An isoleucine in a loop of the target, a bacterial response regulatory domain-containing protein, offered its backbone for hydrogen bonding. Beside it lay a helical surface of leucines bordered by acidic residues, and together they formed the site for a 118-residue nanobody. All structures and binding effects described here were computed, and none was measured.

Target sequence: MGERIGERIKVLLVEDDGDSRELLAELLELDFEVITAADGVAGLRAFEDDHPDVVVTDESLPGMCGTALAQEVKSRQPKAGVVLVSGYSNVDSGYCDVVLRKPIDVERLSAVVGSLGEAARH

Starting nanobody: EVQLVESGGGLVQPGGSLTLSCAASGFTISDYQLAWYRQAPGKKRELVAAIFTDGSTKYMDSVKGRFTISRDNAKNSVYLQMNSLRAEDTAVYYCARIDPMRVVVESWGQGTLVTVSS

Numbering ran sequentially along each chain, not by an antibody scheme, and all mutations were in the binder. At the start, CDR3 residue P100 made a backbone hydrogen bond with that isoleucine, target I104, while binder I98, V103 and V105 gathered around target L23. In CDR2, F52 covered target L27, V106 and E107, and binder K58 formed salt bridges with target D31 and E107. This sequence served as the first working design, the one on which variants were built and against which they were judged.

Variant 1, F52R+Y59W+I98L+V104A, came out behind in the prediction. No reliable complex emerged, so no single mutation could be blamed, although replacing the F52 ring with a charge beside target L27 and V106 was a plausible cost.

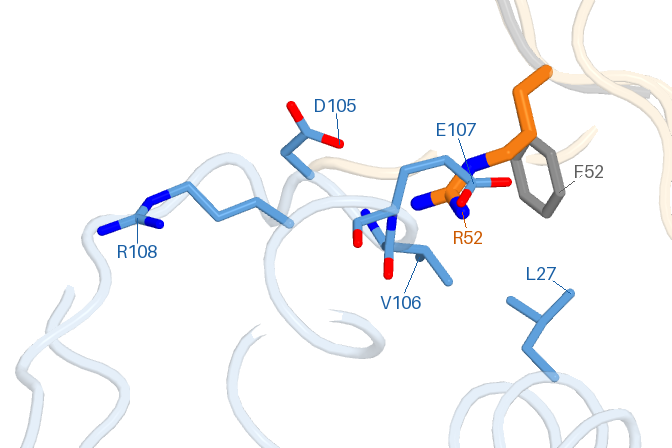
F52R overlaid on the earlier pose near target L27, V106 and E107, with the old side chain gray, the new one orange and target residues blue. Each close-up shows one of several predicted models, with close polar atoms joined by dashes; the text counts only contacts that most of the models share.

Variant 2, R102E+V105I, was expected to hurt binding, and its placement was uncertain. Binder R102 had formed a salt bridge with target D17, so glutamate may have turned attraction into repulsion.

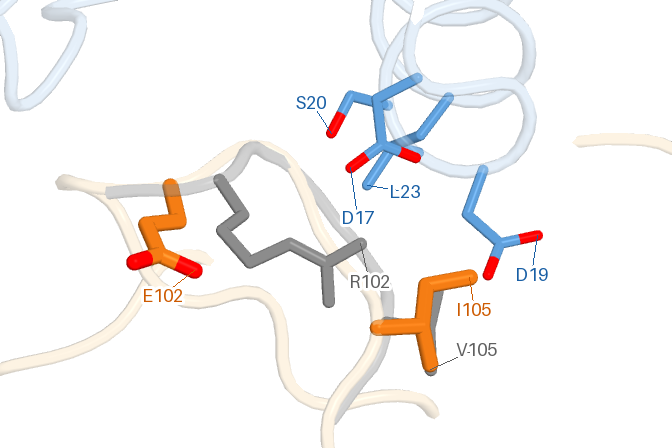
R102E+V105I overlaid on the earlier pose near target D17, S20 and L23.

Variant 3, F52V+Y59F+P100R+R102L, was computed to be unfavorable. It shrank the F52 ring to a small branch and removed the charge that had paired with target D17, but without a trustworthy structure these remained only suspects.

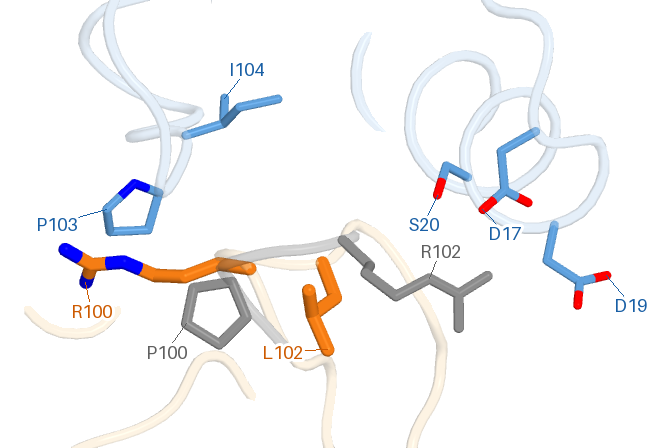
P100R+R102L overlaid on the earlier pose near target D17, P103 and I104.

Variant 4, P100L+M101E, came out far ahead in the prediction and became the working design. Binder L100 kept the backbone bond to target I104 and added packing against I104 and V106, while binder E101 touched target P103 but no longer K102. The new nonpolar contact probably outweighed the loss of the salt bridge to target D17, though neither mutation was tested alone.

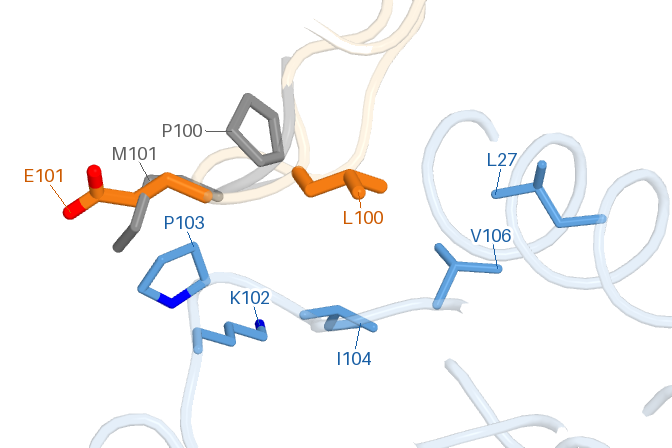
P100L+M101E beside target K102, P103, I104 and V106.

Variant 5, V103G+E106A, fell behind in the prediction. Binder V103 had rested against target S20, L24, K102 and I104, whereas glycine only grazed the helix, and binder L100 lost its backbone bond. Since binder position 106 had no lasting contact either way, the missing valine was the likelier cause.

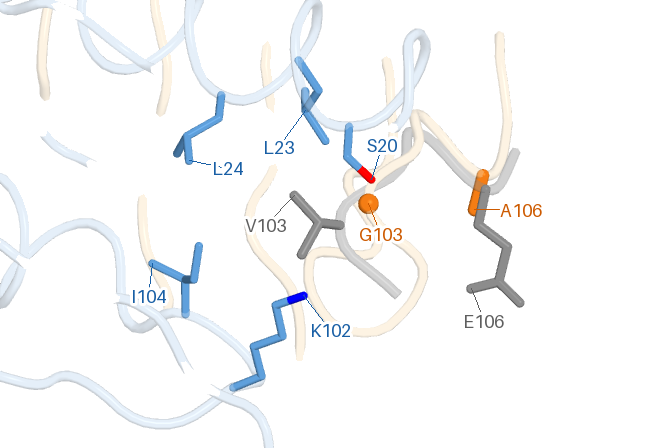
V103G+E106A with target S20, L24, K102 and I104.

Variant 6, D54N+L100W, was computed to be strongly unfavorable. Tryptophan reached target L23, L24 and L27 but gave up the backbone bond to I104, and binder F52 and V103 each lost packing. Binder position 54 still only brushed target E107, suggesting that the bulky ring had unsettled its neighbors.

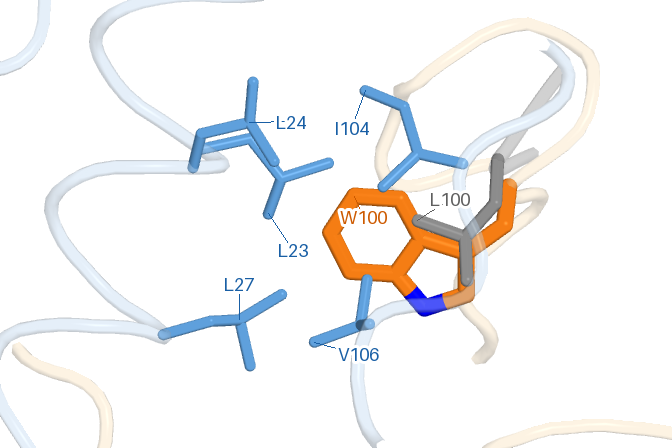
L100W among target L23, L24, L27, I104 and V106.

Variant 7, I98L+E101M, was expected to help, and both mutations were carried forward. Binder L98 lay against target L23, as isoleucine had. The restored methionine regained target K102, and binder R102 recovered a backbone hydrogen bond to target S20. CDR3 may have settled more snugly, but the credit could not be divided.

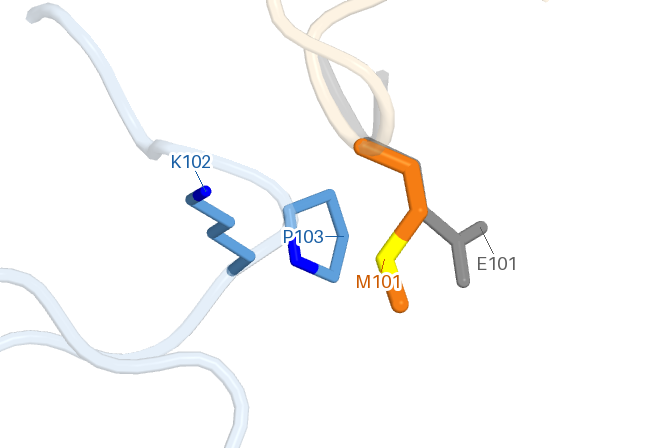
E101M beside target K102 and P103.

Variant 8, D54S+K58H, came out far behind in the prediction. Serine gained a hydrogen bond to target E107, but histidine lost the salt bridges to target D31 and E107. Shorter than lysine and mostly uncharged, it was probably a poor match for this acidic rim.

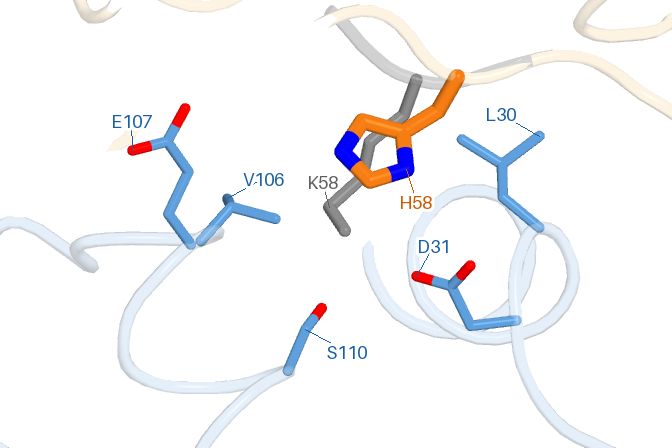
K58H near target L30, D31, V106 and E107.

For variant 9, V103Y+V105Q, the computed effect was strongly unfavorable. Glutamine found a hydrogen bond to target E26, but the backbone bonds from binder 103 to target S20 and from binder L100 to target I104 both disappeared. Tyrosine may have been too large for the space that valine filled, displacing the loop.

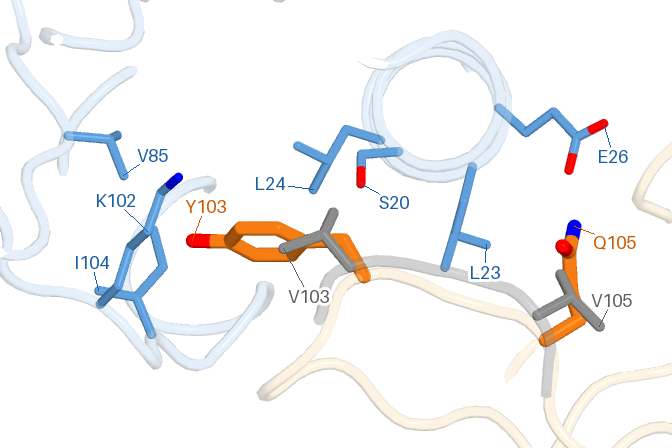
V103Y+V105Q with target S20, L24, E26 and I104.

Variant 10, Y59I+L98D, was expected to hurt badly, and it could not be placed with confidence. Binder Y59 had scarcely met the target, whereas L98 had covered target L23. Burying a carboxylate against leucine costs hydration and offers no partner charge, making aspartate the likelier problem.

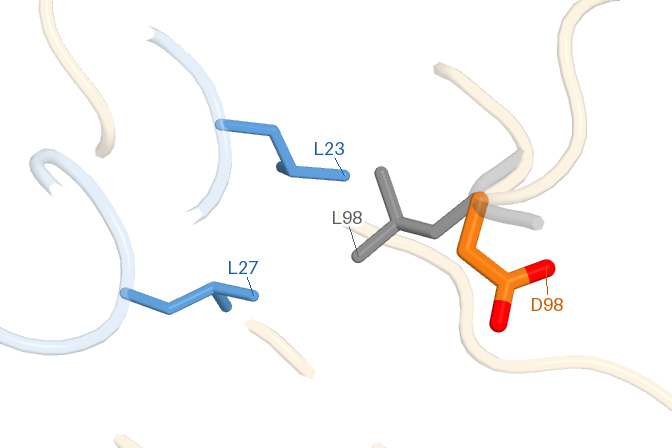
L98D overlaid on the earlier pose near target L23 and L27.

Variant 11, Q33N+D54G+L100M+M101E, came out ahead in the prediction and replaced the working design. The flexible methionine at binder 100 spread across target L27, P103, I104 and V106 while keeping the backbone bond. Glycine removed a negative charge near target E107 and bonded to it through the backbone, while binder N33 only skimmed target V106. Binder L98 also reached target L27, and binder F52 gained packing on target E107, although K58 lost its salt bridge to that residue. Any of these mutations could have contributed.

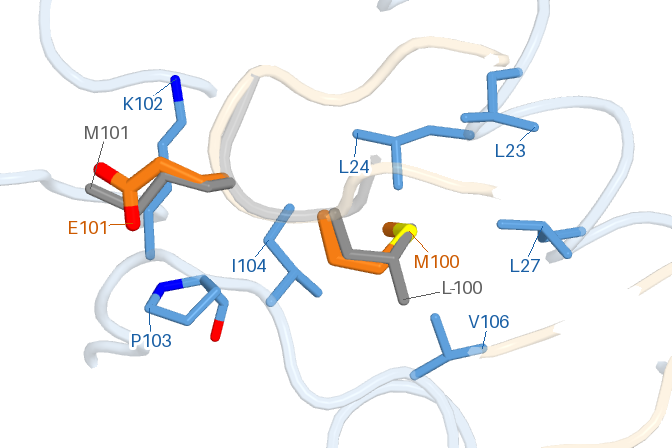
L100M+M101E with target L27, K102, P103, I104 and V106.

Variant 12, N33M+K58N+R102S+V103H, was computed to be highly unfavorable. The nanobody shifted, and its positions 58, 102 and 103 all lost steady contact. New methionine packing on target L27 and V106 apparently could not replace the salt bridge to target D31 and the bonds to target S20.

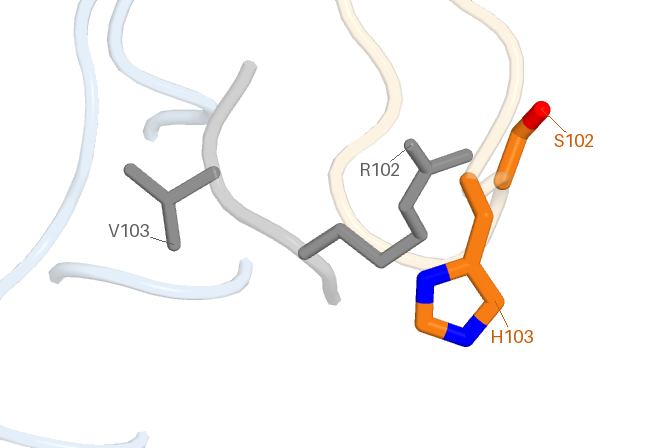
V103H+R102S, with the earlier binder overlaid on the new pose and no target residues drawn.

Variant 13, A50W+F52H+S56H+L98Y, landed far behind in the prediction. Tryptophan covered target L27, V106 and E107, and both histidines made hydrogen bonds. However, binder 52 and M100 came off target L27, and binder K58 came off target L30. Crowding was possible, but these mixed changes did not clearly explain so large a drop.

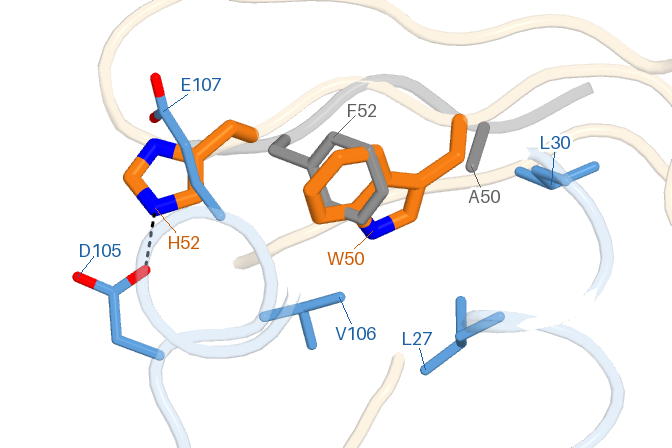
F52H+A50W near target L27, L30, D105, V106 and E107.

Variant 14, N33S+G54D, was expected to hurt considerably. The backbone bond from binder 54 to target E107 vanished, along with some packing by binder F52, K58 and L98. Aspartate may have suited this acidic edge less well than flexible, uncharged glycine, though N33S could have shared the blame.

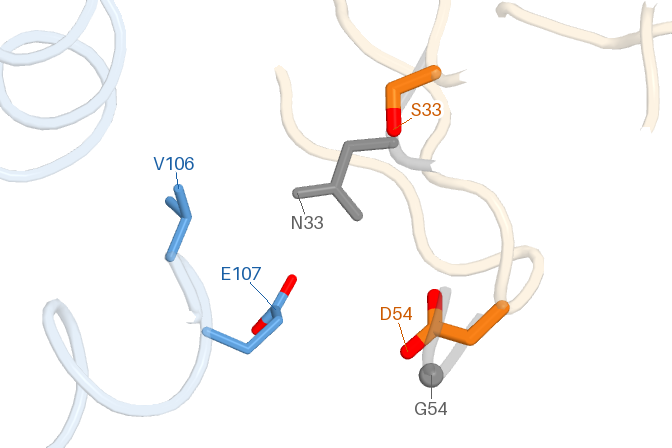
G54D+N33S near target V106 and E107.

The prediction put variant 15, F52W+E101D+R102P+V103L, far behind. Tryptophan kept the contacts of phenylalanine, which pointed toward CDR3 as the trouble. There, aspartate lost target K102, proline lost the bond to target S20, and binder M100 lost its bond to target I104. Proline, which is rigid and lacks an amide hydrogen, may have distorted the loop.

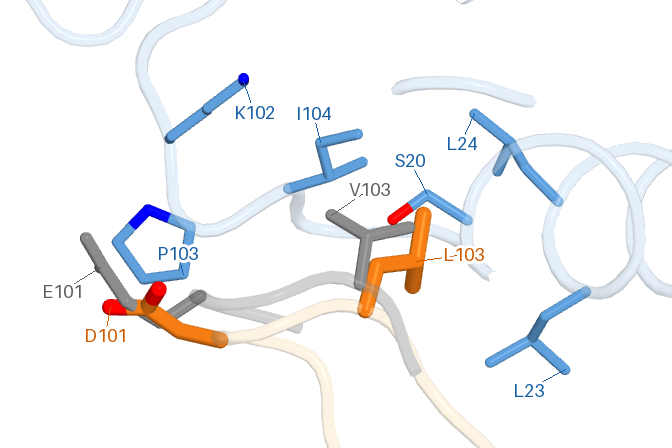
V103L+E101D with target S20, L23, L24, K102 and P103.

Variant 16, K58F+E101Y, was computed to be very unfavorable and gave no dependable pose. Phenylalanine could not have kept the salt bridge to target D31, but the part played by tyrosine remained unknown.

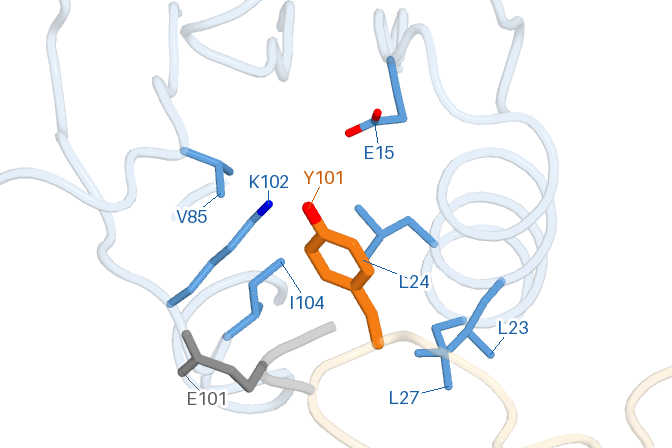
E101Y overlaid on the earlier pose near target L24, K102 and I104.

Variant 17, F52Y+M100V, came out far behind in the prediction. Valine hardly reached target I104, giving up both the backbone bond and methionine's broad packing, while tyrosine lost target L27. Nonpolar character alone seemed insufficient at binder 100, where a short, beta-branched side chain probably lacked the reach.

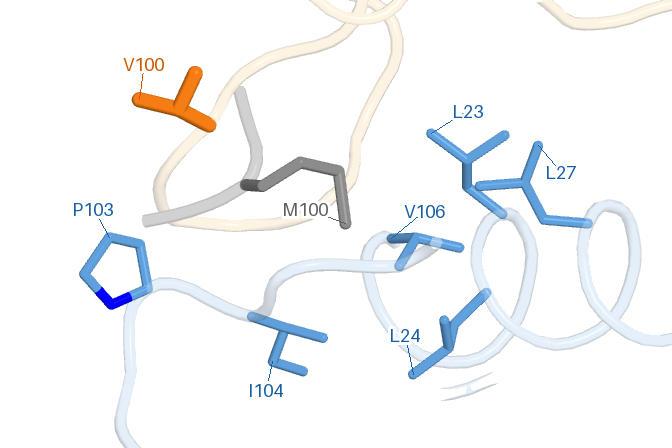
M100V with target L27, P103, I104 and V106.

Variant 18, E101M+V104I, came out about level in the prediction, so the working design stayed. Methionine lay against target K102 and P103 just as glutamate had, and binder 104 remained marginal. Charge at binder 101 therefore seemed to matter little, consistent with swaps in both directions having accompanied earlier gains.

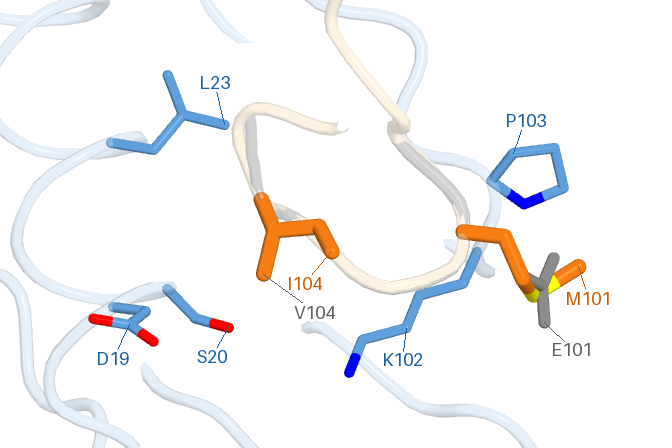
E101M+V104I with target D19, L23, K102 and P103.

Variant 19, N33S+G54D+D99S+V104T, was expected to hurt. Aspartate at binder 54 sat near the like charge of target D105, and binder 54 and S56 both lost hydrogen bonds to target E107. Binder S99 and T104 made only glancing contact. A new bond from binder K58 to target S110 apparently did not compensate.

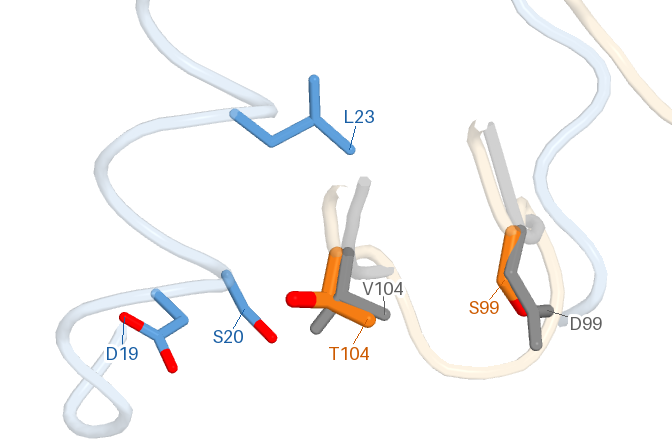
V104T+D99S near target D19, S20 and L23.

Variant 11 was the best design overall, with a confidently modelled interface. It differed from the start by Q33N+D54G+I98L+P100M+M101E and came out far ahead of it in the prediction.

Final nanobody: EVQLVESGGGLVQPGGSLTLSCAASGFTISDYNLAWYRQAPGKKRELVAAIFTGGSTKYMDSVKGRFTISRDNAKNSVYLQMNSLRAEDTAVYYCARLDMERVVVESWGQGTLVTVSS

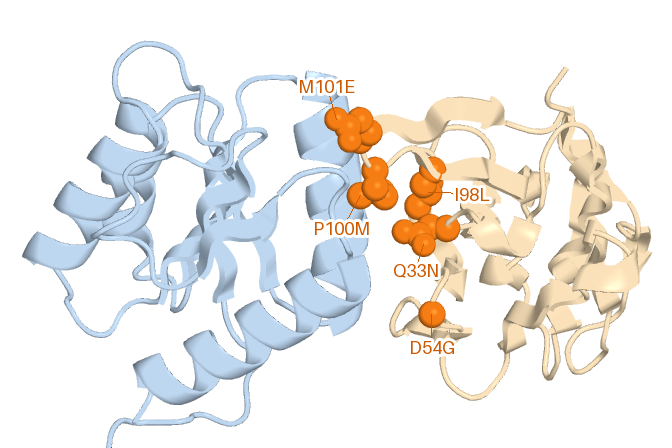
The final complex, with the target pale blue, the binder pale orange and side chains that differ from the start as orange spheres.

For this target, the predictions favored a CDR3 that combined medium-sized nonpolar side chains with backbone hydrogen bonds to target I104 and S20. That meant methionine or leucine at binder 100, leucine at 98 against target L23 and L27, and valine at binder 103 against target L24 and I104. Binder R102 supplied a further backbone bond, and position 101 accepted glutamate or methionine.

In CDR2, they favored F52 over target L27 and V106, binder G54 and S56 bonding to target E107, and binder K58 pairing with target D31. Framework residues Y37, K44, L47 and D61 added contacts but were never varied. Because mutations always came in groups, the warnings were inferences: avoid acids at binder 54, 98 and 102, replacement of K58, and side chains at 100 or 103 that are either too small to reach the target or so bulky that they cost the loop its backbone bonds.